Side-chain replacements in an antibody Fv against a MenA-like protein

The target was a MenA-like polyprenyltransferase from Halieaceae, or possibly one domain of it: MQRLLLVLTLAALAACNGREAVEVPLDQLVAQQAAYDGRTVVAVGTLRSHPDPQHYWIEDDGYNRVELAWADDLAPHLGRRLAVRGLFRYDPDEGRRIDVEYLALSP

The starting Fv, numbered sequentially along each chain, was: VH: QVQLVQSGGGLVQPGGSLRVSCAASGFTFSKYYLDWVRQAPGKGFEWVGRSRDKRLNYTTEYAASVRGRFTISRHTSEDLLYLELNTVKTEDTAVYFCAREYGENYDGFPYGFGLDIWGQGTMVTVSS VL: DIQMTQSPSSVSASVGDRVIITCRASQGIEKFLAWYQQKPGRAPRLLIYDALRLASGVPSRFSGRGSGTEFTLTINSLQPEDFATYYCQQYYLTPWTFGGGTKVEIK

This is the structural model for those sequences.
């Protein structure tokens, strides 16, 4: 069960499972998306959604965005700042996404 | 360069049919939702419908005013979007625009952000 | 369906004036709002998306504000090429719906 209510520090999230993740600002993920493809990252942004098709992403103040591949309903957390750990993927056909391992509220 | 170039249209009698075409170039056709929007003479805009992208198997959606009468389809090997108007009524008289739904980063990102590229418009006149 | 109410329906203005156009949605649409400029006989041009983000190539004298149900388009220091009709459009839920338009005319 994945629980968004857990509050973790960014350092703890990056070190999860003994496998080190790279903490990357969203503007860097966007600018260098091919270089980060296949890497486990921690990214921070504000959660947003669109209803058609239903999907979620995080974004920064510069509108740099990454999709969240996640099984659970995130609607209660819309507008909240999240720290997201997972596998970053870039595909010319599918765009930028994180296959999410963990989510935490970020102060 | 990114563009949508339209063809077709013209005069049709009530109850008749015609097709409007929209040719895309300069972007990956399969990655974008594409819409039809119409503007009656001297009026504002009415959304007609859309064709979703390849990930959603190009499924379509229609405004209630045209559902069952109009058909949106794609010729994917030629990057063509079609609007077939059937059983037309006088209130269907309008300039018909095809338009591309804008996506951040241009590589098929699924965010809808309005319509960034428009065709030049095709006049359809329904008159006896 | 989400109704978009735009005001004023027309405005007479001089070059150099500030013009403010208001758009109201019948229900919350978050920031899923676009502004378009249309000149007679022409297709519309996207000016603003996501309520406040300037589309590529649009002059910085154009700005957008708002979230939820209330939105504004501001033209700071009107130029001769800005005399046109302006439309807002929501893209939160289909059918996409447009405001009735605001014609900006030479005083």
């Amino acid at each position: 069960m994945q629980r968004l209510l857990l509050v973790l520090t960014l350092a703890a999230l990056a070190a999860c499972n003994g496998r080190e993740a790279v903490e990357v600002p969203l503007d860097q993920l966007v600018a260098q998306q091919a270089a980060y493809d296949g890497r486990t990252v921690v990214a921070v942004g504000t959660l947003r959604s669109h209803p058609d098709p239903q999907h979620y992403w995080i974004e920064d103040d510069g509108y740099n965005r990454v999709e969240l591949a996640w099984a659970d309903d995130l609607a209660p957390h819309l507008g909240r700042r999240l720290a997201v750990r997972g596998l970053f993927r870039y595909d010319p056909d599918e765009g930028r996404r994180i296959d999410v391992e963990y989510l935490a509220l970020s102060p | 360069q990114v563009q949508l170039v339209q063809s077709g249209g013209g005069l049709v009698q009530p109850g008749g049919s015609l097709r409007v075409s929209c040719a895309a170039s300069g972007f990956t056709f399969s990655k974008y939702y594409l819409d039809w929007v119409r503007q009656a003479p001297g009026k504002g805009f009415e959304w007609v419908g859309r064709s979703r992208d390849k990930r959603l198997n190009y499924t379509t959606e229609y405004a209630a005013s045209v559902r069952g009468r109009f058909t949106i389809s794609r010729h994917t090997s030629e990057d063509l979007l079609y609007l077939e108007l059937n059983t037309v009524k006088t209130e269907d008289t309008a300039v018909y625009f095809c338009a591309r739904e804008y996506g951040e980063n241009y590589d098929g990102f699924p965010y809808g952000f309005g319509l960034d590229i428009w065709g030049q418009g095709t006049m359809v006149t329904v008159s006896s | 369906d989400i109704q978009m109410t735009q005001s004023p329906s027309s405005v007479s203005a001089s070059v150099g004036d500030r013009v403010i156009i208001t758009c109201r949605a019948s229900q919350g649409i978050e920031k899923f709002l676009a502004w378009y400029q249309q000149k007679p006989g022409r297709a519309p041009r996207l000016l603003i998306y996501d309520a406040l983000r300037l589309a590529s190539g649009v002059p910085s004298r154009f700005s957008g504000r708002g979230s939820g149900t209330e939105f504004t388009l501001t033209i700071n220091s009107l130029q001769p090429e800005d005399f046109a009709t302006y439309y807002c459009q929501q893209y939160y839920l289909t059918p996409w719906t447009f405001g009735g338009g605001t014609k900006v005319e030479i005083k």

The site consisted mostly of strands and loops, with mixed charges. Heavy-chain Y111, in CDR-H3, lay against target H55, W57, R65 and E67, while heavy-chain R50 and R55 paired with target D52 and E94. The light chain covered target R48, H50, P51 and Y63. All structures and binding outcomes here were computed, not measured.

The first mutant combined F to I at heavy-chain position 113 with F to L at light-chain position 32, and was predicted to bind worse than the starting design. The heavy-chain ring had rested on target R65 and the light-chain ring on target H50. Flat rings suit arginine and histidine, but the mutant could not be placed reliably, and neither replacement could be blamed alone.

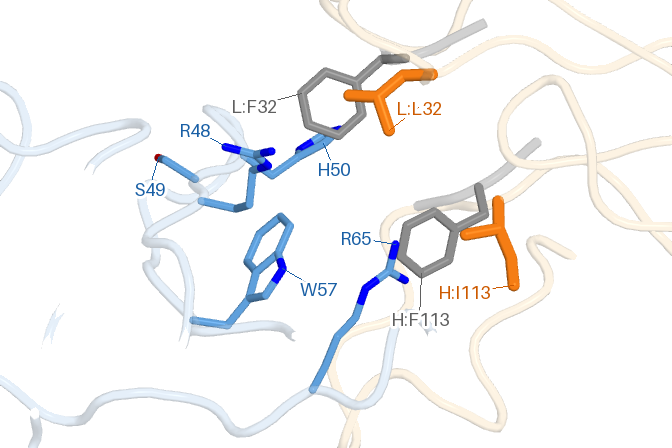
F to I at heavy-chain 113 and F to L at light-chain 32, with old side chains gray, new ones orange, and target residues including H50 and R65 blue. Each close-up shows one of several predicted models, with close polar atoms joined by dashes; the text counts only contacts that most of the models share.

E to D at light-chain position 30, in CDR-L1, came out ahead of the starting design in predicted binding and was kept. The glutamate had grazed target S49, whereas the shorter aspartate grazed target R48. An acid near that arginine may have helped, though the contact was marginal.

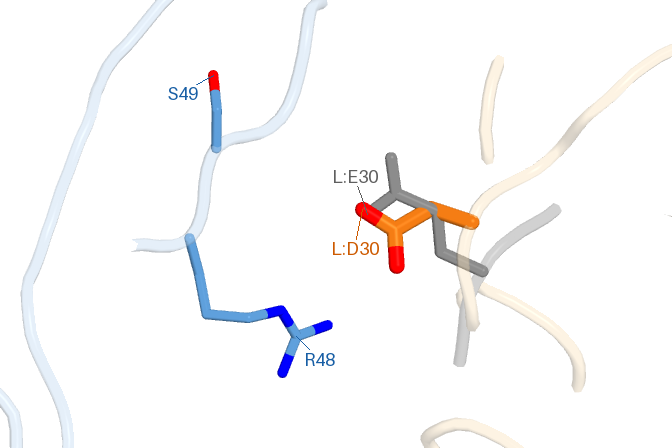
E to D at light-chain 30, beside target R48 and S49.

Y to L at heavy-chain position 111, with Y to F at light-chain position 92, was computed to be very harmful to binding and was dropped. Heavy-chain Y111 had packed against target H55, W57 and E67 and hydrogen-bonded to E67, while light-chain Y92 had lain on target P51. No dependable pose emerged. Losing both ring and hydroxyl at 111 was a plausible cause, though not an isolated one.

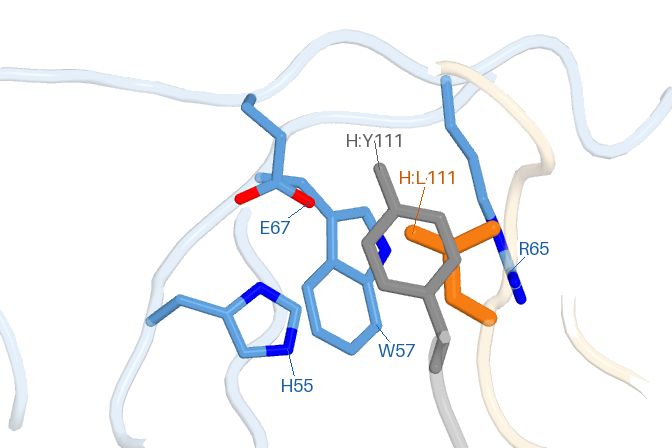
Y to L at heavy-chain 111, laid onto the earlier pose, with target H55, W57, R65 and E67.

The mutant with G to K at heavy-chain position 103 and Y to G at heavy-chain position 106 looked, as modelled, like a better binder than the best design so far. Neither old residue held a steady target contact, nor did the lysine, and the new glycine only brushed target Y90, G95 and R96. Elsewhere, heavy-chain F109 gained packing on target P53 and H55, and heavy-chain R52 paired with target D52. CDR-H3 may have settled differently. Both replacements were carried forward.

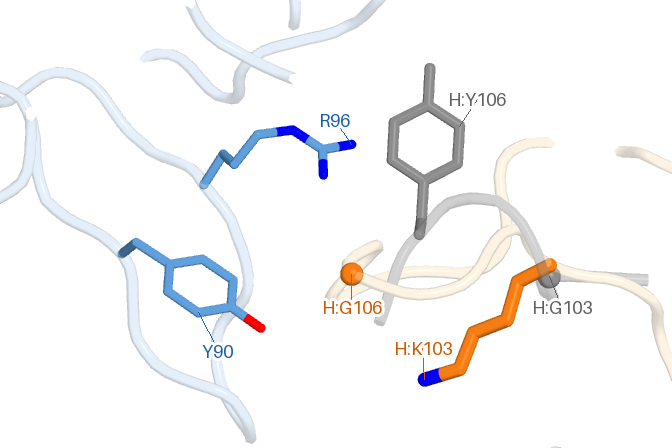
G to K at heavy-chain 103 and Y to G at 106, the old binder laid onto the new pose, with target Y90 and R96.

G to R at heavy-chain position 108, with Y to L at heavy-chain position 111, came out level with the best design so far in predicted binding. Where glycine had hardly touched, arginine reached target E67, E94, G95 and R97, forming a salt bridge and a backbone hydrogen bond with E94 but facing R97's like charge. Leucine kept target W57 and R65 while losing H55 and E67, and heavy-chain Y33 and F113 lost their packing. Gains may have offset losses; neither replacement was kept.

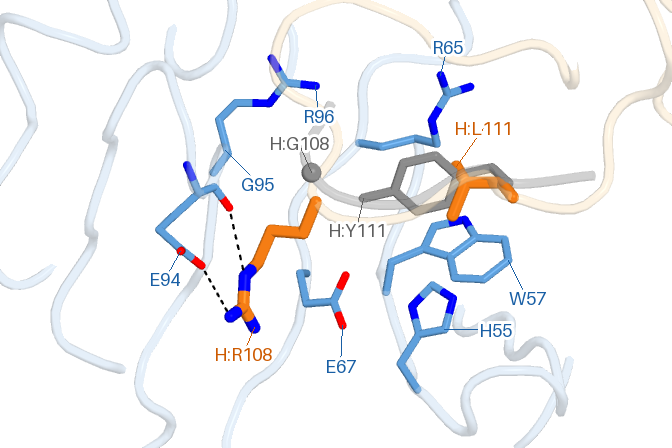
G to R at heavy-chain 108 and Y to L at 111, with target residues including W57, E67 and E94.

K to R at light-chain position 31 was predicted to be inconsequential for binding and was set aside. Lysine had only skimmed target R48. Arginine formed a salt bridge with target E59 but also sat close to R48, so attraction and repulsion perhaps cancelled.

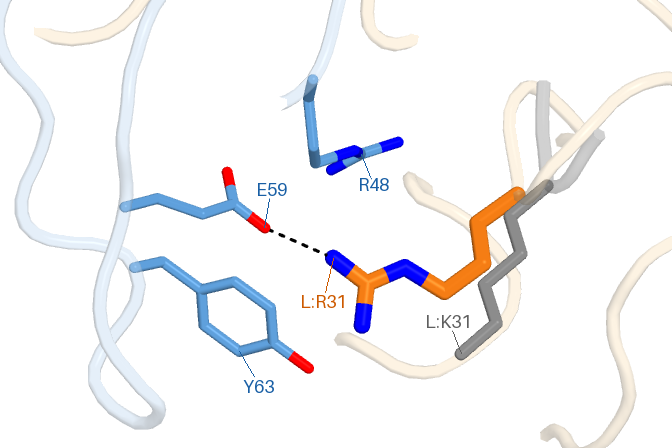
K to R at light-chain 31, with target R48, E59 and Y63.

The mutant carrying K to R at heavy-chain position 31 and N to E at heavy-chain position 105 was modelled as a better binder, and became the best design so far. In CDR-H1, arginine preserved the lysine's salt bridge to target D93, though not its packing there or its hydrogen bond to the P92 backbone. The asparagine had scarcely met target R96; the glutamate hydrogen-bonded to it through its own backbone. Heavy-chain Y33 and R52 lost their contacts with target P53 and D52, so the contacts did not clearly explain the gain.

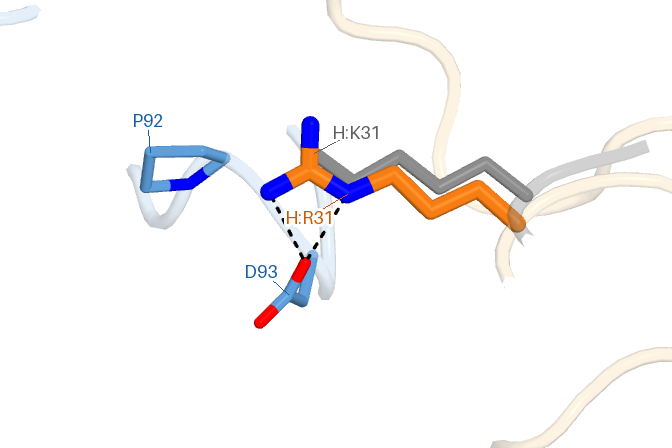
K to R at heavy-chain 31, beside target P92 and D93.

K to R at light-chain position 31, now with Y to A at light-chain position 91, surpassed the best design so far in predicted binding, and both were kept. Arginine again paired with target E59 near R48. Alanine, in CDR-L3, retained the backbone hydrogen bond to target H50, which needed no ring. Heavy-chain G106 and P110 gained backbone hydrogen bonds to target R96 and H55 respectively, and P110 settled on target P53. Since the arginine alone had been neutral in an earlier background, removing the tyrosine may have let CDR-H3 seat better, alone or in concert with it.

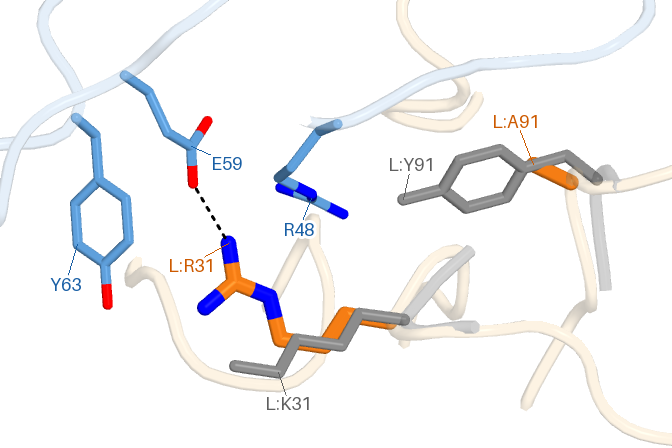
K to R at light-chain 31 and Y to A at 91, with target R48, E59 and Y63.

E to H at heavy-chain position 104, with D to R at light-chain position 30, made no real difference to computed binding and was not adopted. The acids had by now formed salt bridges with target R65 and R48 respectively. Histidine instead leaned on target Y63, and arginine hydrogen-bonded to the target S49 backbone. Heavy-chain F113 and light-chain D50 also picked up Y63, possibly making up for the lost bridges.

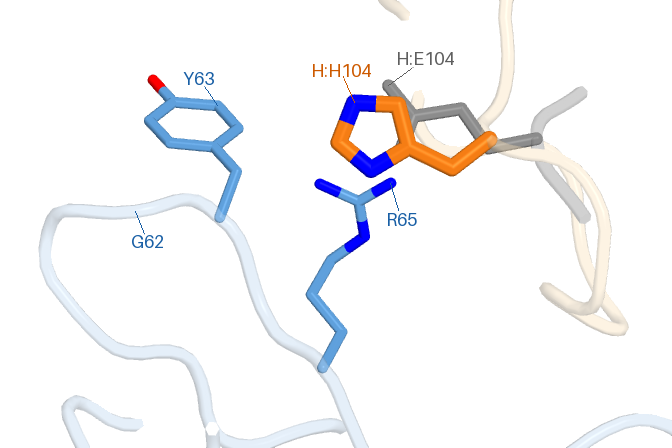
E to H at heavy-chain 104, with target G62, Y63 and R65.

The mutant with G to A at heavy-chain position 108 and L to M at light-chain position 93 looked neither better nor worse in the predictions, so the best design so far stood. Alanine added packing on target E67, while methionine gave up the leucine's contact with target P51. Light-chain Y92 gained a backbone hydrogen bond to target H50, but heavy-chain P110 let go of target P53 and H55, apparently an even trade.

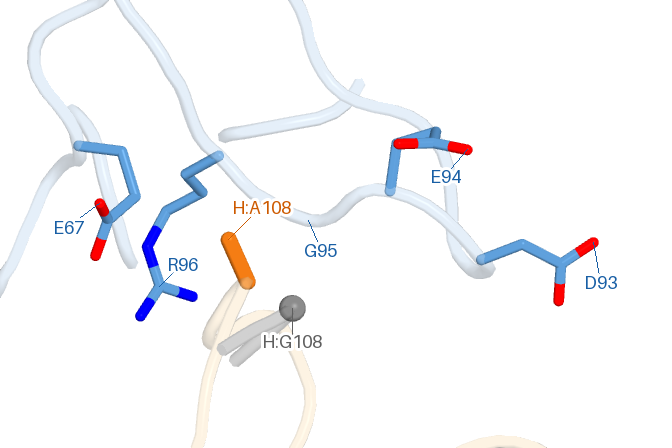
G to A at heavy-chain 108, with target E67 and D93 through R96.

L to S at light-chain position 52, in CDR-L2, matched the best design so far in expected binding and was left out. Both side chains merely brushed target Y63, suggesting that size and polarity mattered little at this edge.

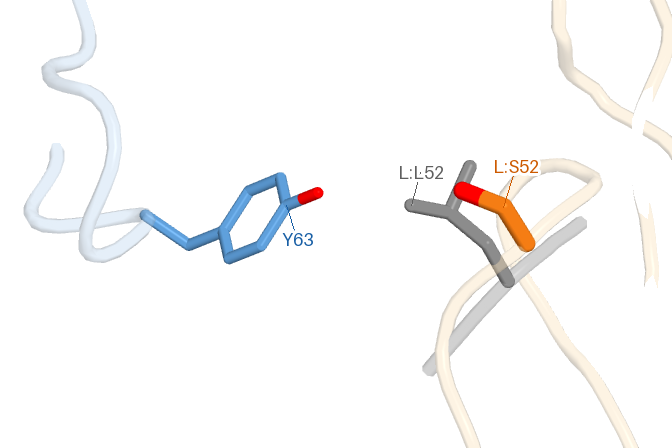
L to S at light-chain 52, beside target Y63.

Y to H at light-chain position 92 had little predicted effect on binding and was not retained. Histidine lay on target P51 as tyrosine had, so a smaller ring seemed sufficient, although heavy-chain R55 lost its hydrogen bond to the target E94 backbone.

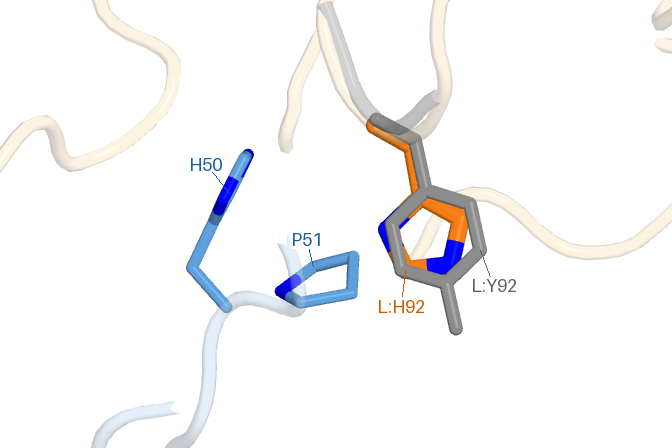
Y to H at light-chain 92, with target H50 and P51.

The mutant with R to W at heavy-chain position 31 and R to D at light-chain position 53 was modelled as a worse binder than the best design so far, and was discarded. Tryptophan still covered target P92 but could not make the salt bridge to D93. Aspartate kept the packing on target Y63, added a hydrogen bond to it and removed a like charge near target R65. Heavy-chain F109 and P110 lost packing on target E67 and P53. The missing bridge may have mattered, but the two replacements were not separated.

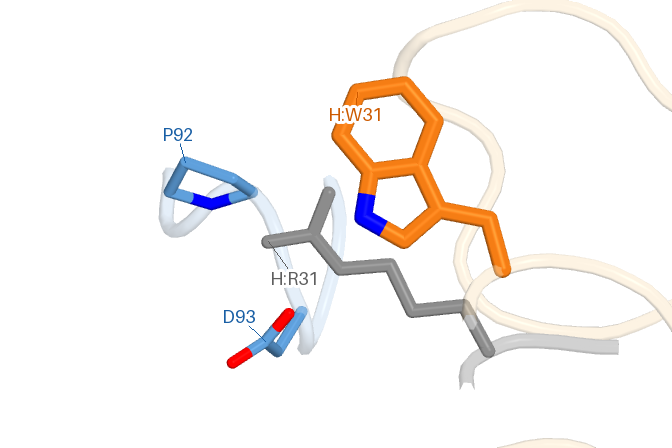
R to W at heavy-chain 31, beside target P92 and D93.

D to S at heavy-chain position 107 fell behind the best design so far in predicted binding and was rejected. The aspartate had bridged target R65 and R96, whereas neutral serine only grazed G95 and R96. Heavy-chain R55, G106 and P110 also lost contacts, which suggested that this acid anchored CDR-H3 between the arginines.

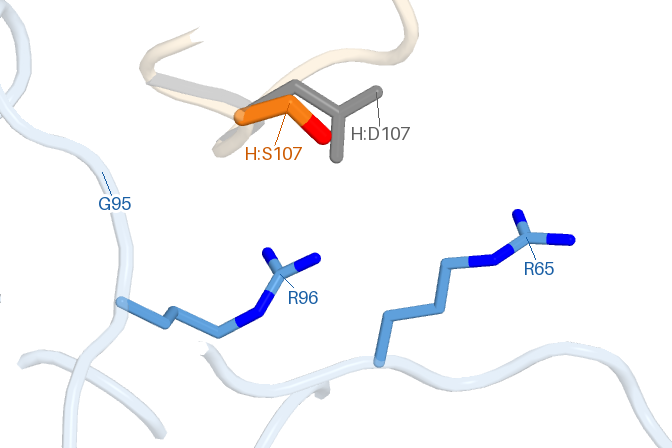
D to S at heavy-chain 107, with target R65, G95 and R96.

The best design overall carried heavy-chain R31, K103, E105 and G106 with light-chain D30, R31 and A91. It was predicted to bind far better than the start, with moderate confidence in the modelled interface.

Its sequence was: VH: QVQLVQSGGGLVQPGGSLRVSCAASGFTFSRYYLDWVRQAPGKGFEWVGRSRDKRLNYTTEYAASVRGRFTISRHTSEDLLYLELNTVKTEDTAVYFCAREYKEEGDGFPYGFGLDIWGQGTMVTVSS VL: DIQMTQSPSSVSASVGDRVIITCRASQGIDRFLAWYQQKPGRAPRLLIYDALRLASGVPSRFSGRGSGTEFTLTINSLQPEDFATYYCQQAYLTPWTFGGGTKVEIK

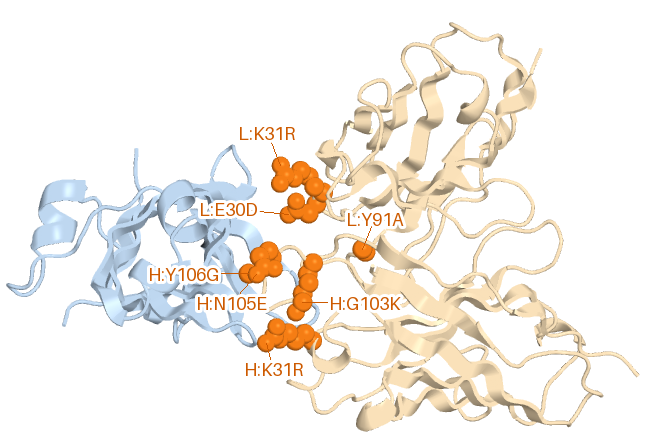
The final complex, with the target pale blue, the binder pale orange and side chains that differ from the start as orange spheres.

The predictions favored a CDR-H3 with an acid at heavy-chain 107, between target R65 and R96, and rings at heavy-chain 109, 111 and 113 across target P53, H55, W57, R65 and E67. Around that core, the favored design put basic residues at heavy-chain 31, 50 and 55 against target D93, D52 and E94, aspartate at light-chain 30 by target R48, and rings at light-chain 32 and 92 on target H50 and P51. Small residues at heavy-chain 106 and light-chain 91 accompanied gains, though only in paired replacements. The predictions argued against neutralizing heavy-chain 107 and, less cleanly, against removing the charge at heavy-chain 31 or trading interface rings for aliphatic side chains without compensating contacts.